Engineer: The target is a phosphoesterase from Bacillus, possibly one domain of it.

Target sequence: MLITAISDTHMPKKGRNLPELLVEYLEISDIIVHAGDWQDLSVYKELSSFGRLEGVFGNTDSGELKEMLKDKLILNLNGFKLGIVHGHGKGKTTEKRALASFADDKVDCLIYGHSHIPVLKKENGTLIINPGSPVDKRRQPRFSFAVIRVEEELSAEIVYFDKES

Starting minibinder: MEELERAYREAVNALLDILRANGIDTSEAENNPDSPAVRRFLVEYPERSSLGGADRELYLRRLAEFKEAWRRLREARLAAQ

Here is the predicted structure of the unmutated complex.
């Protein structure tokens, strides 16, 4: 099972099109995960055209997106629990807030956003992922998204890329 | 829409012809050609197999046609939402 995880697209304000490399992964994904800050419903509709889309709202999302989406989500996939949350709020770091959202749920994988900073690490048996942003990289040197493989084990990578020509 | 769905199935079948000629079981793809798992398998096949030479070149050409057929079908479905 292949999951493409993205976050913080801020479309169309920060970019009008999904990057071509991301589209290649979306076309072959079993599930697409968006960890919040979509901006516009048109991005939701476009992503949903590729297949199964799961997501949460972020701190900049409003209106119909907040009505359609939850603030956190747990996916049960092949015996693994994947927790998704944006991670916005006050106090602590974004990552610590995201972890705290699932303190009672012992997730195998945490996917969060908000910081626009890609993260891939394993701590206390949990695979911790921030995809960064494929559209709005802020101060990061490159754009990014995550790819997660749900097989006998969970594995993941961050896919980095430069602006399309 | 009906024409785009037919074009998609024809593009899948063109890839399946090559797979069958190489001894691959295509029954899942025949039964469920619109699944992400089938699409991923078709896309990843040249990288995961020993397919080479003219067969690889033909497969990659058919794969490009398949990707275009899928793009058109997906975009038409999006426009219909």
């Amino acid at each position: 099972m292949l999951i493409t995880a993205i976050s913080d697209t801020h479309m169309p304000k920060k970019g009008r099109n999904l990057p071509e490399l991301l589209v290649e992964y979306l076309e072959i994904s079993d599930i697409i995960v968006h960890a919040g800050d979509w901006q516009d419903l048109s991005v939701y509709k476009e992503l949903s055209s590729f297949g199964r889309l799961e997501g949460v709202f972020g701190n900049t999302d409003s209106g119909e997106l907040k009505e359609m989406l939850k603030d956190k989500l747990i996916l049960n996939l092949n015996g693994f629990k994947l927790g998704i949350v944006h991670g916005h709020g006050k106090g602590k770091t974004t990552e610590k807030r995201a972890l705290a959202s699932f303190a009672d749920d012992k997730v195998d994988c945490l996917i969060y956003g908000h910081s626009h900073i890609p993260v891939l690490k394993k701590e206390n048996g949990t695979l911790i992922i921030n995809p960064g942003s494929p559209v709005d990289k802020r101060r990061q040197p490159r754009f990014s998204f995550a790819v997660i493989r749900v097989e006998e084990e969970l594995s993941a990578e961050i896919v980095y890329f430069d602006k399309e020509s | 829409m009906e024409e785009l769905e037919r074009a998609y199935r024809e593009a899948v079948n063109a890839l399946l012809d090559i797979l069958r000629a190489n001894g691959i079981d295509t029954s899942e793809a025949e039964n469920n050609p619109d699944s992400p798992a089938v699409r991923r398998f078709l896309v990843e096949y040249p990288e995961r197999s020993s397919l080479g030479g003219a067969d690889r070149e033909l497969y990659l050409r058919r794969l490009a046609e398949f990707k275009e057929a899928w793009r058109r079908l997906r975009e038409a479905r999006l426009a219909a939402q």

Analyst: Every structure here is computed rather than measured, and so is every gain, loss or neutral effect.

Engineer: The first variant combines R40F and R74L. What do those binder arginines touch?

Analyst: R40, in helix 3, lies against target L2 and I28, hydrogen-bonds to the I28 backbone and forms a salt bridge with D30. R74, in helix 4, pairs with target E27 and rests on S49 and F50. Replacing both is predicted to weaken binding greatly, and no reliable pose emerges. Hydrophobic side chains cannot make those polar bonds, which is the likely cost, though the blame cannot be divided. The starting design remains the incumbent.

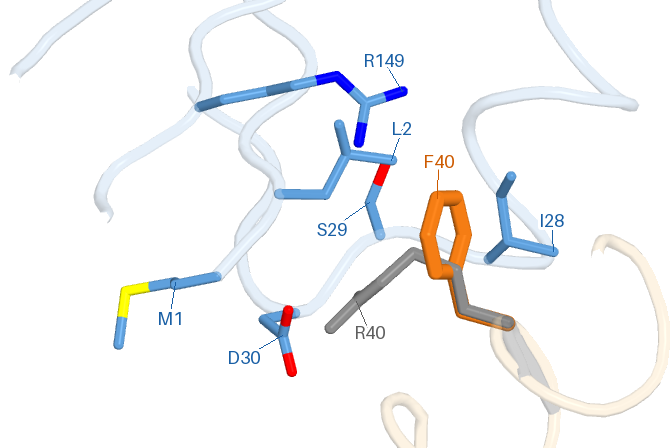
R40F is overlaid on the earlier pose near target L2, I28 and D30, with the old side chain gray, the new one orange and target residues blue. Only one of the repeated predictions is pictured each time, with dashes for its possible hydrogen bonds; the text goes by what most predictions agree on, which may be fewer bonds.

Engineer: What about P46A with R48K, both in helix 3?

Analyst: Binder P46 has no consistent target contact, while R48 sits near the target's R149, another positive charge. Predicted binding is essentially unchanged, so the incumbent stays. Neither new residue holds a contact, and binder P36 now also touches target S29. Easing that repulsion seems to offer little.

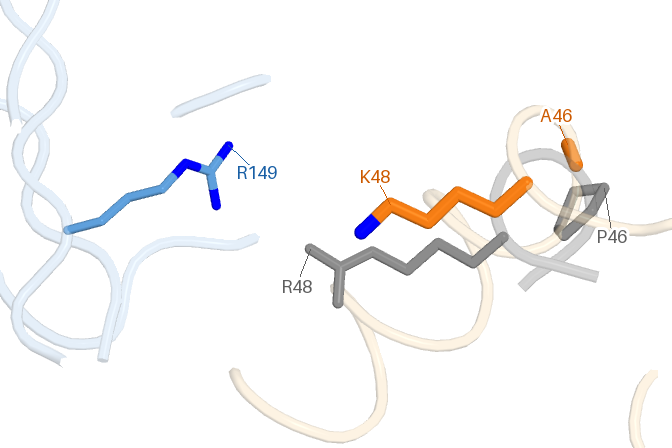
R48K and P46A are shown with target R149.

Engineer: And P36Y?

Analyst: Binder P36, in helix 3, rests against target D30. Tyrosine there is predicted to weaken binding sharply. The variant has no dependable placement, perhaps because the large ring cannot fit so close to the target's loop. It is dropped.

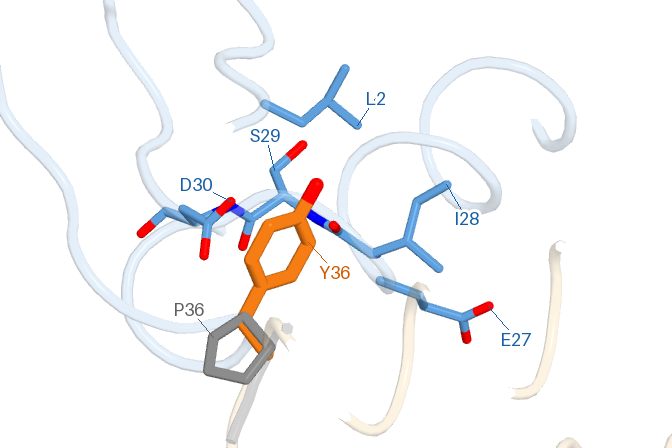
P36Y is overlaid on the earlier pose beside target I28, S29 and D30.

Engineer: How does R40N fare?

Analyst: It replaces the arginine spanning target L2, I28 and D30, and is predicted to weaken binding greatly, leaving the pose uncertain. Asparagine can hydrogen-bond, but it is short and neutral, so it probably cannot reproduce arginine's reach or its salt bridge. The incumbent keeps R40.

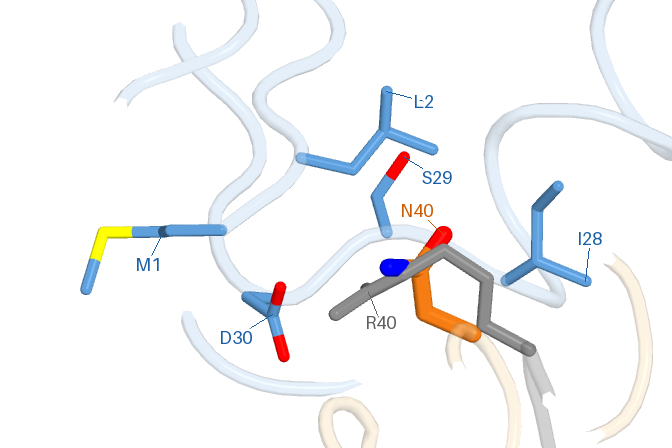
R40N is shown with target L2, I28 and D30.

Engineer: Suppose A37Q comes with L78N.

Analyst: Binder A37, in helix 3, only grazes target D30, whereas L78, in helix 4, nestles against K45, E46 and S49. The pair is predicted to weaken binding and is set aside. No trustworthy pose results. Leucine may suit the nonpolar stems of the target's lysine and glutamate better than asparagine does, but the larger residue at 37 could also be responsible.

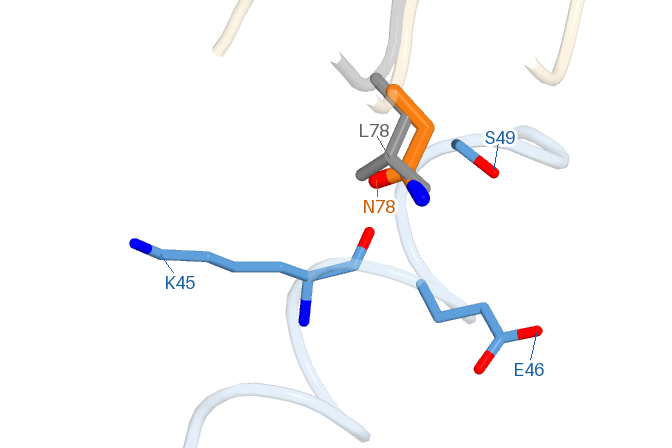
L78N is shown with target K45, E46 and S49.

Engineer: What happens with V43L and R74I?

Analyst: Binder V43, in helix 3, meets target I28, and R74 contacts E27, S49 and F50. Together the edits are predicted to weaken binding, so neither is kept. With the pose unresolved, the cause is open: leucine might crowd I28, or isoleucine might lack the length and polarity useful at 74.

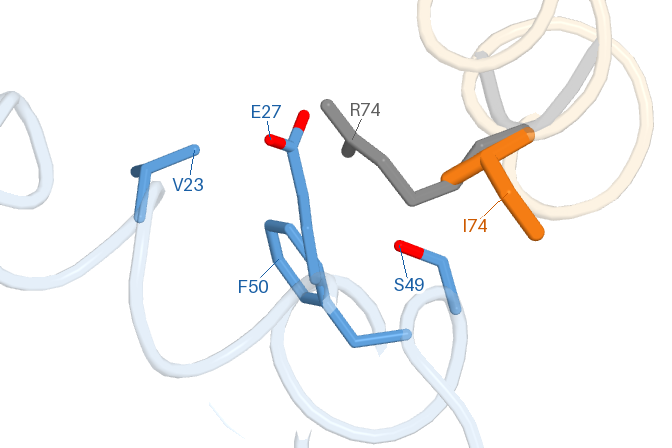
R74I is overlaid on the earlier pose near target E27, S49 and F50.

Engineer: How about W70F?

Analyst: Binder W70, in helix 4, lies against target E27. The swap is predicted to strengthen binding greatly, and this variant becomes the incumbent. F70 still rests on E27, and binder P36 picks up target S29, although that contact also appeared in the neutral P46A and R48K variant. The smaller ring may fit more comfortably, but the contacts alone do not explain so large a gain.

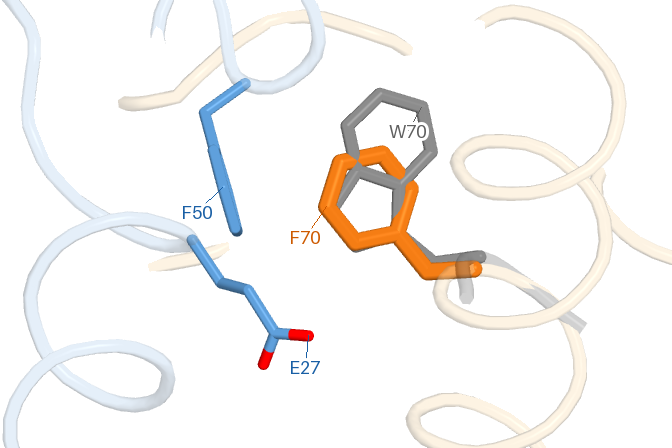
W70F is shown with target E27 and F50.

Engineer: On that background, what do A37Y and R74M do?

Analyst: They replace the alanine that brushes target D30 and the arginine that pairs with E27 beside S49 and F50. A large weakening of binding is predicted, with no convincing pose, and the incumbent stands. Methionine is long but uncharged, and tyrosine may crowd the target's loop. Either could account for the loss.

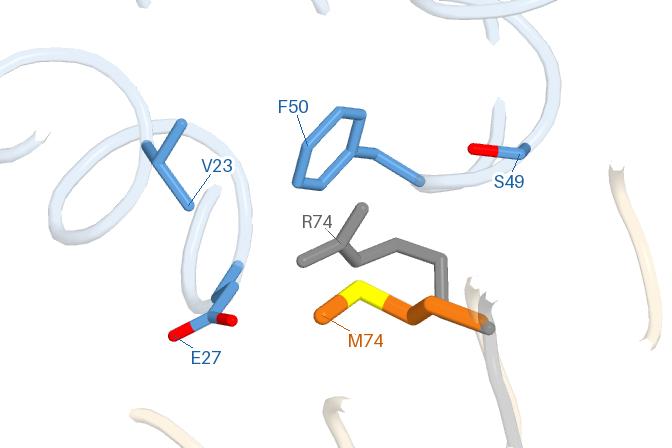
R74M is overlaid on the earlier pose near target E27, S49 and F50.

Engineer: And V43W?

Analyst: The binder's valine touches just I28 on the target. Tryptophan is predicted to weaken binding, so V43 stays. Yet W43 reaches both E24 and I28, and binder R71 gains a salt bridge with target E27. Added contacts need not mean a better fit, and the bulky ring may be awkward against this target helix.

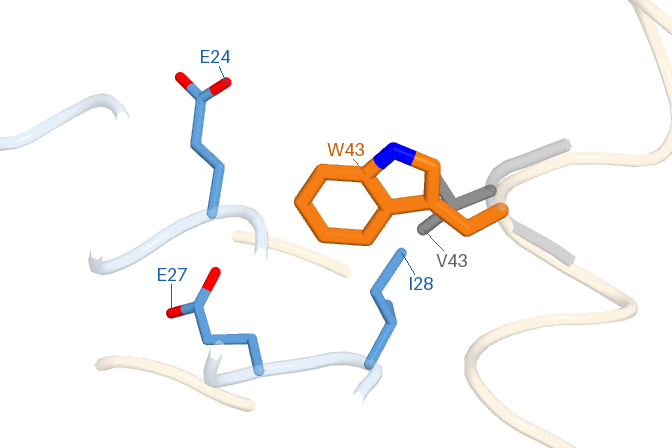
V43W is shown with target E24, E27 and I28.

Engineer: What does R40E do?

Analyst: It reverses the charge of the binder residue that covers target L2 and I28 and pairs with D30. This is predicted to weaken binding severely, and the variant, which lacks a credible pose, is discarded. Glutamate would probably repel D30, and its charged side chain cannot donate a hydrogen bond to the I28 backbone.

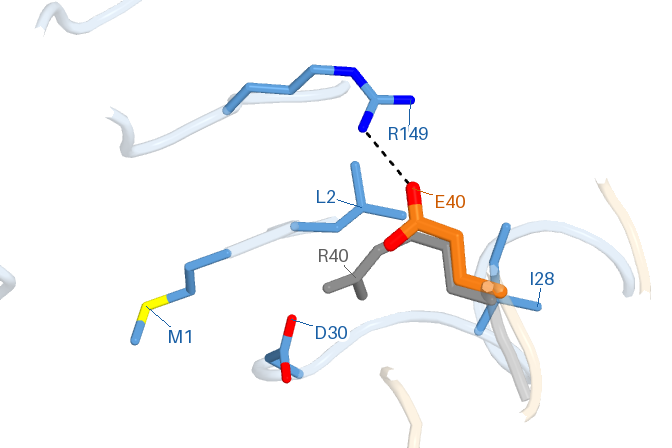
R40E is shown with target L2, I28 and D30.

Engineer: What about F66M?

Analyst: Binder F66, in helix 4, makes no lasting contact with the target. Methionine is predicted to strengthen binding, giving a new incumbent. M66 makes no lasting contact either, but binder Q81 gains a hydrogen bond to target S48, and binder R48 is no longer close to target R149. The effect is presumably indirect, perhaps a shift in how the binder's helices sit together.

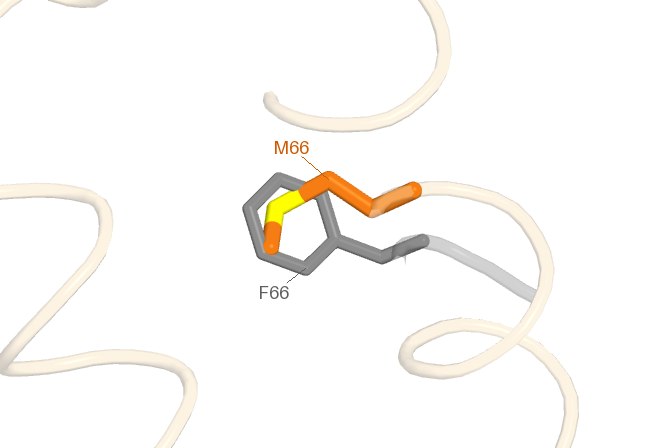
F66M is shown, with no target residue close enough to be drawn.

Engineer: And F70M?

Analyst: Binder F70 leans on target E27. Here methionine is predicted to weaken binding, and the incumbent retains phenylalanine. M70 still touches E27, but the bond from binder Q81 to target S48 disappears. Since phenylalanine outperforms both tryptophan and methionine, the site seems to prefer a compact, rigid ring.

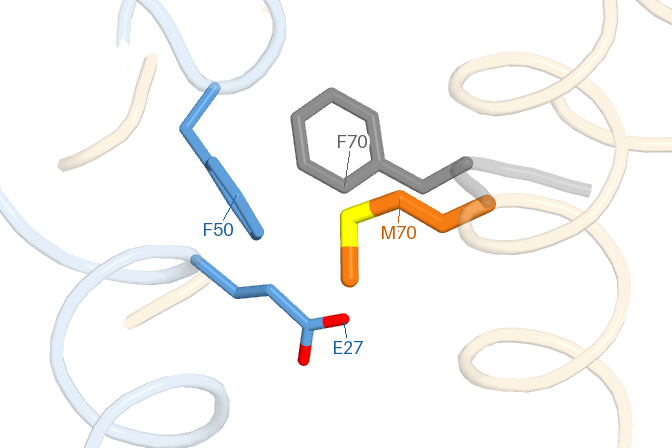
F70M is shown with target E27 and F50.

Engineer: How do P36A and K67V fare together?

Analyst: Binder P36 now sits against target S29 and D30, while K67, in helix 4, has no regular contact. The combination is predicted to strengthen binding and takes over as the incumbent. A36 settles against I28 and S29, and V67 just brushes E27. Binder R71 now lies along target E27 and forms salt bridges with it and E20, while R74 loses its bridge to E27 and Q81 its bond to S48. The smaller side chains may let the binder reseat, bringing R71 to both acids, but neither edit can claim the credit alone.

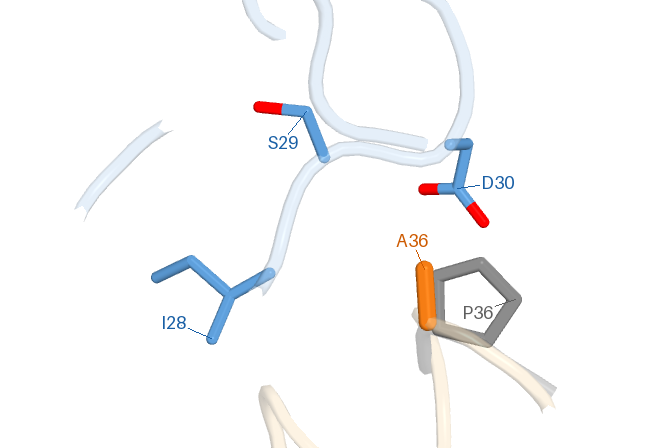
P36A is shown with target I28, S29 and D30.

Engineer: What of A36Q with R40N?

Analyst: Binder A36 touches target I28 and S29, and R40 still holds L2, I28 and D30. These edits are predicted to weaken binding greatly, yield no reliable pose and are not kept. R40N alone caused a large predicted loss in the starting design, so it may be sufficient here, leaving glutamine's effect unknown.

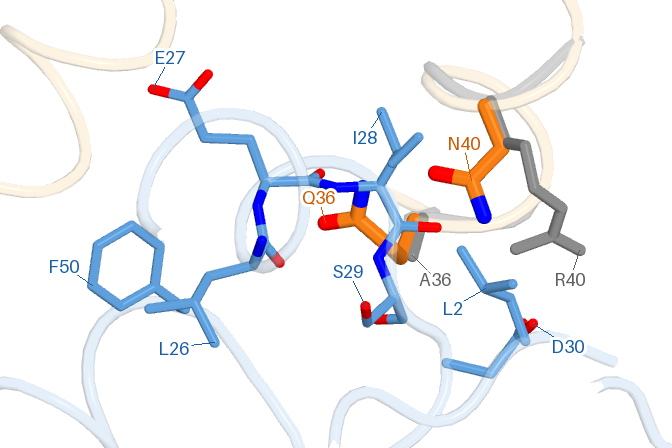
R40N and A36Q are overlaid on the earlier pose near target L2, I28, S29 and D30.

Engineer: And Q81L?

Analyst: Q81, at the binder's flexible end, only skims target K45 and S48. Leucine is predicted to weaken binding, so glutamine stays. L81 does lie against K45, but it gives up side-chain hydrogen bonding, and a hydrophobic group may be poorly suited to this polar edge.

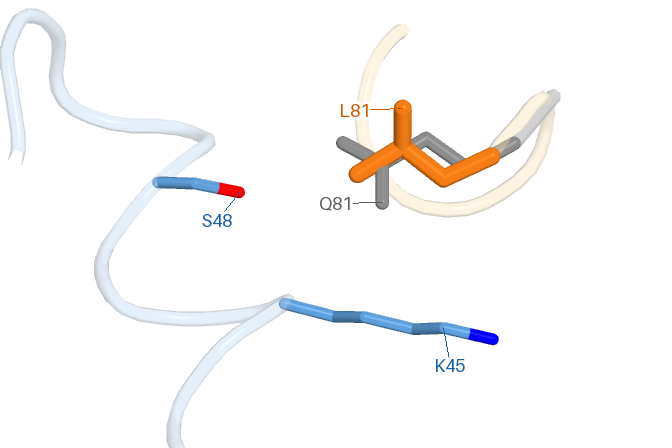
Q81L is shown with target K45 and S48.

Engineer: Which design is best overall?

Analyst: The incumbent carrying P36A, F66M, K67V and W70F. It is predicted to bind far more strongly than the starting design, and its modelled interface is confident.

Final sequence: MEELERAYREAVNALLDILRANGIDTSEAENNPDSAAVRRFLVEYPERSSLGGADRELYLRRLAEMVEAFRRLREARLAAQ

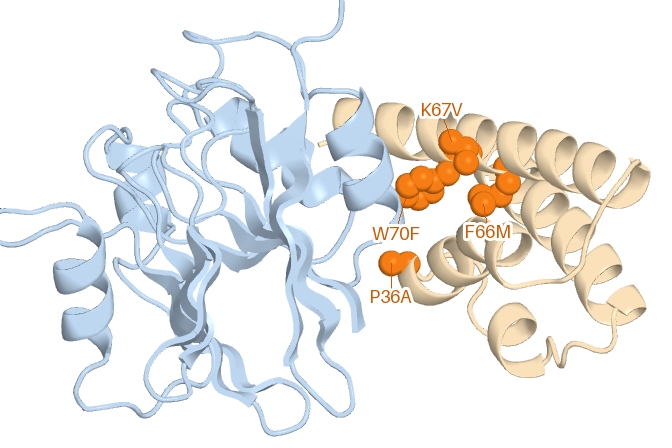
The whole final complex is shown with the target pale blue, the binder pale orange and side chains that differ from the start as orange spheres.

Engineer: What does this target want from a binder?

Analyst: The predictions favor two helices gathered around the target's stretch from E27 to D30. In helix 3, the best-supported requirement is arginine at 40, long enough to lie on L2 and I28 and able to bond to both the I28 backbone and D30. Modest side chains, A36 and V43, flank it against I28. Binder R39 also hydrogen-bonds to the E27 backbone and binder E44 pairs with target R149, though neither is tested by an edit.

In helix 4, they favor phenylalanine at 70 against target E27, with methionine at 66 helping indirectly. Binder R71 pairs with target E20 and E27, R74 hydrogen-bonds to S49 and rests on F50, and L78 covers K45, E46 and S49. Keeping R74 and L78 looks prudent, although their replacements, like V67, only appear alongside other edits.

The predictions argue against a short neutral or acidic residue at 40, large rings at 36 or 43, tryptophan or methionine at 70, and leucine at 81. They favor side chains sized to the site, with arginines facing the target's acids, over bulk that merely adds contact.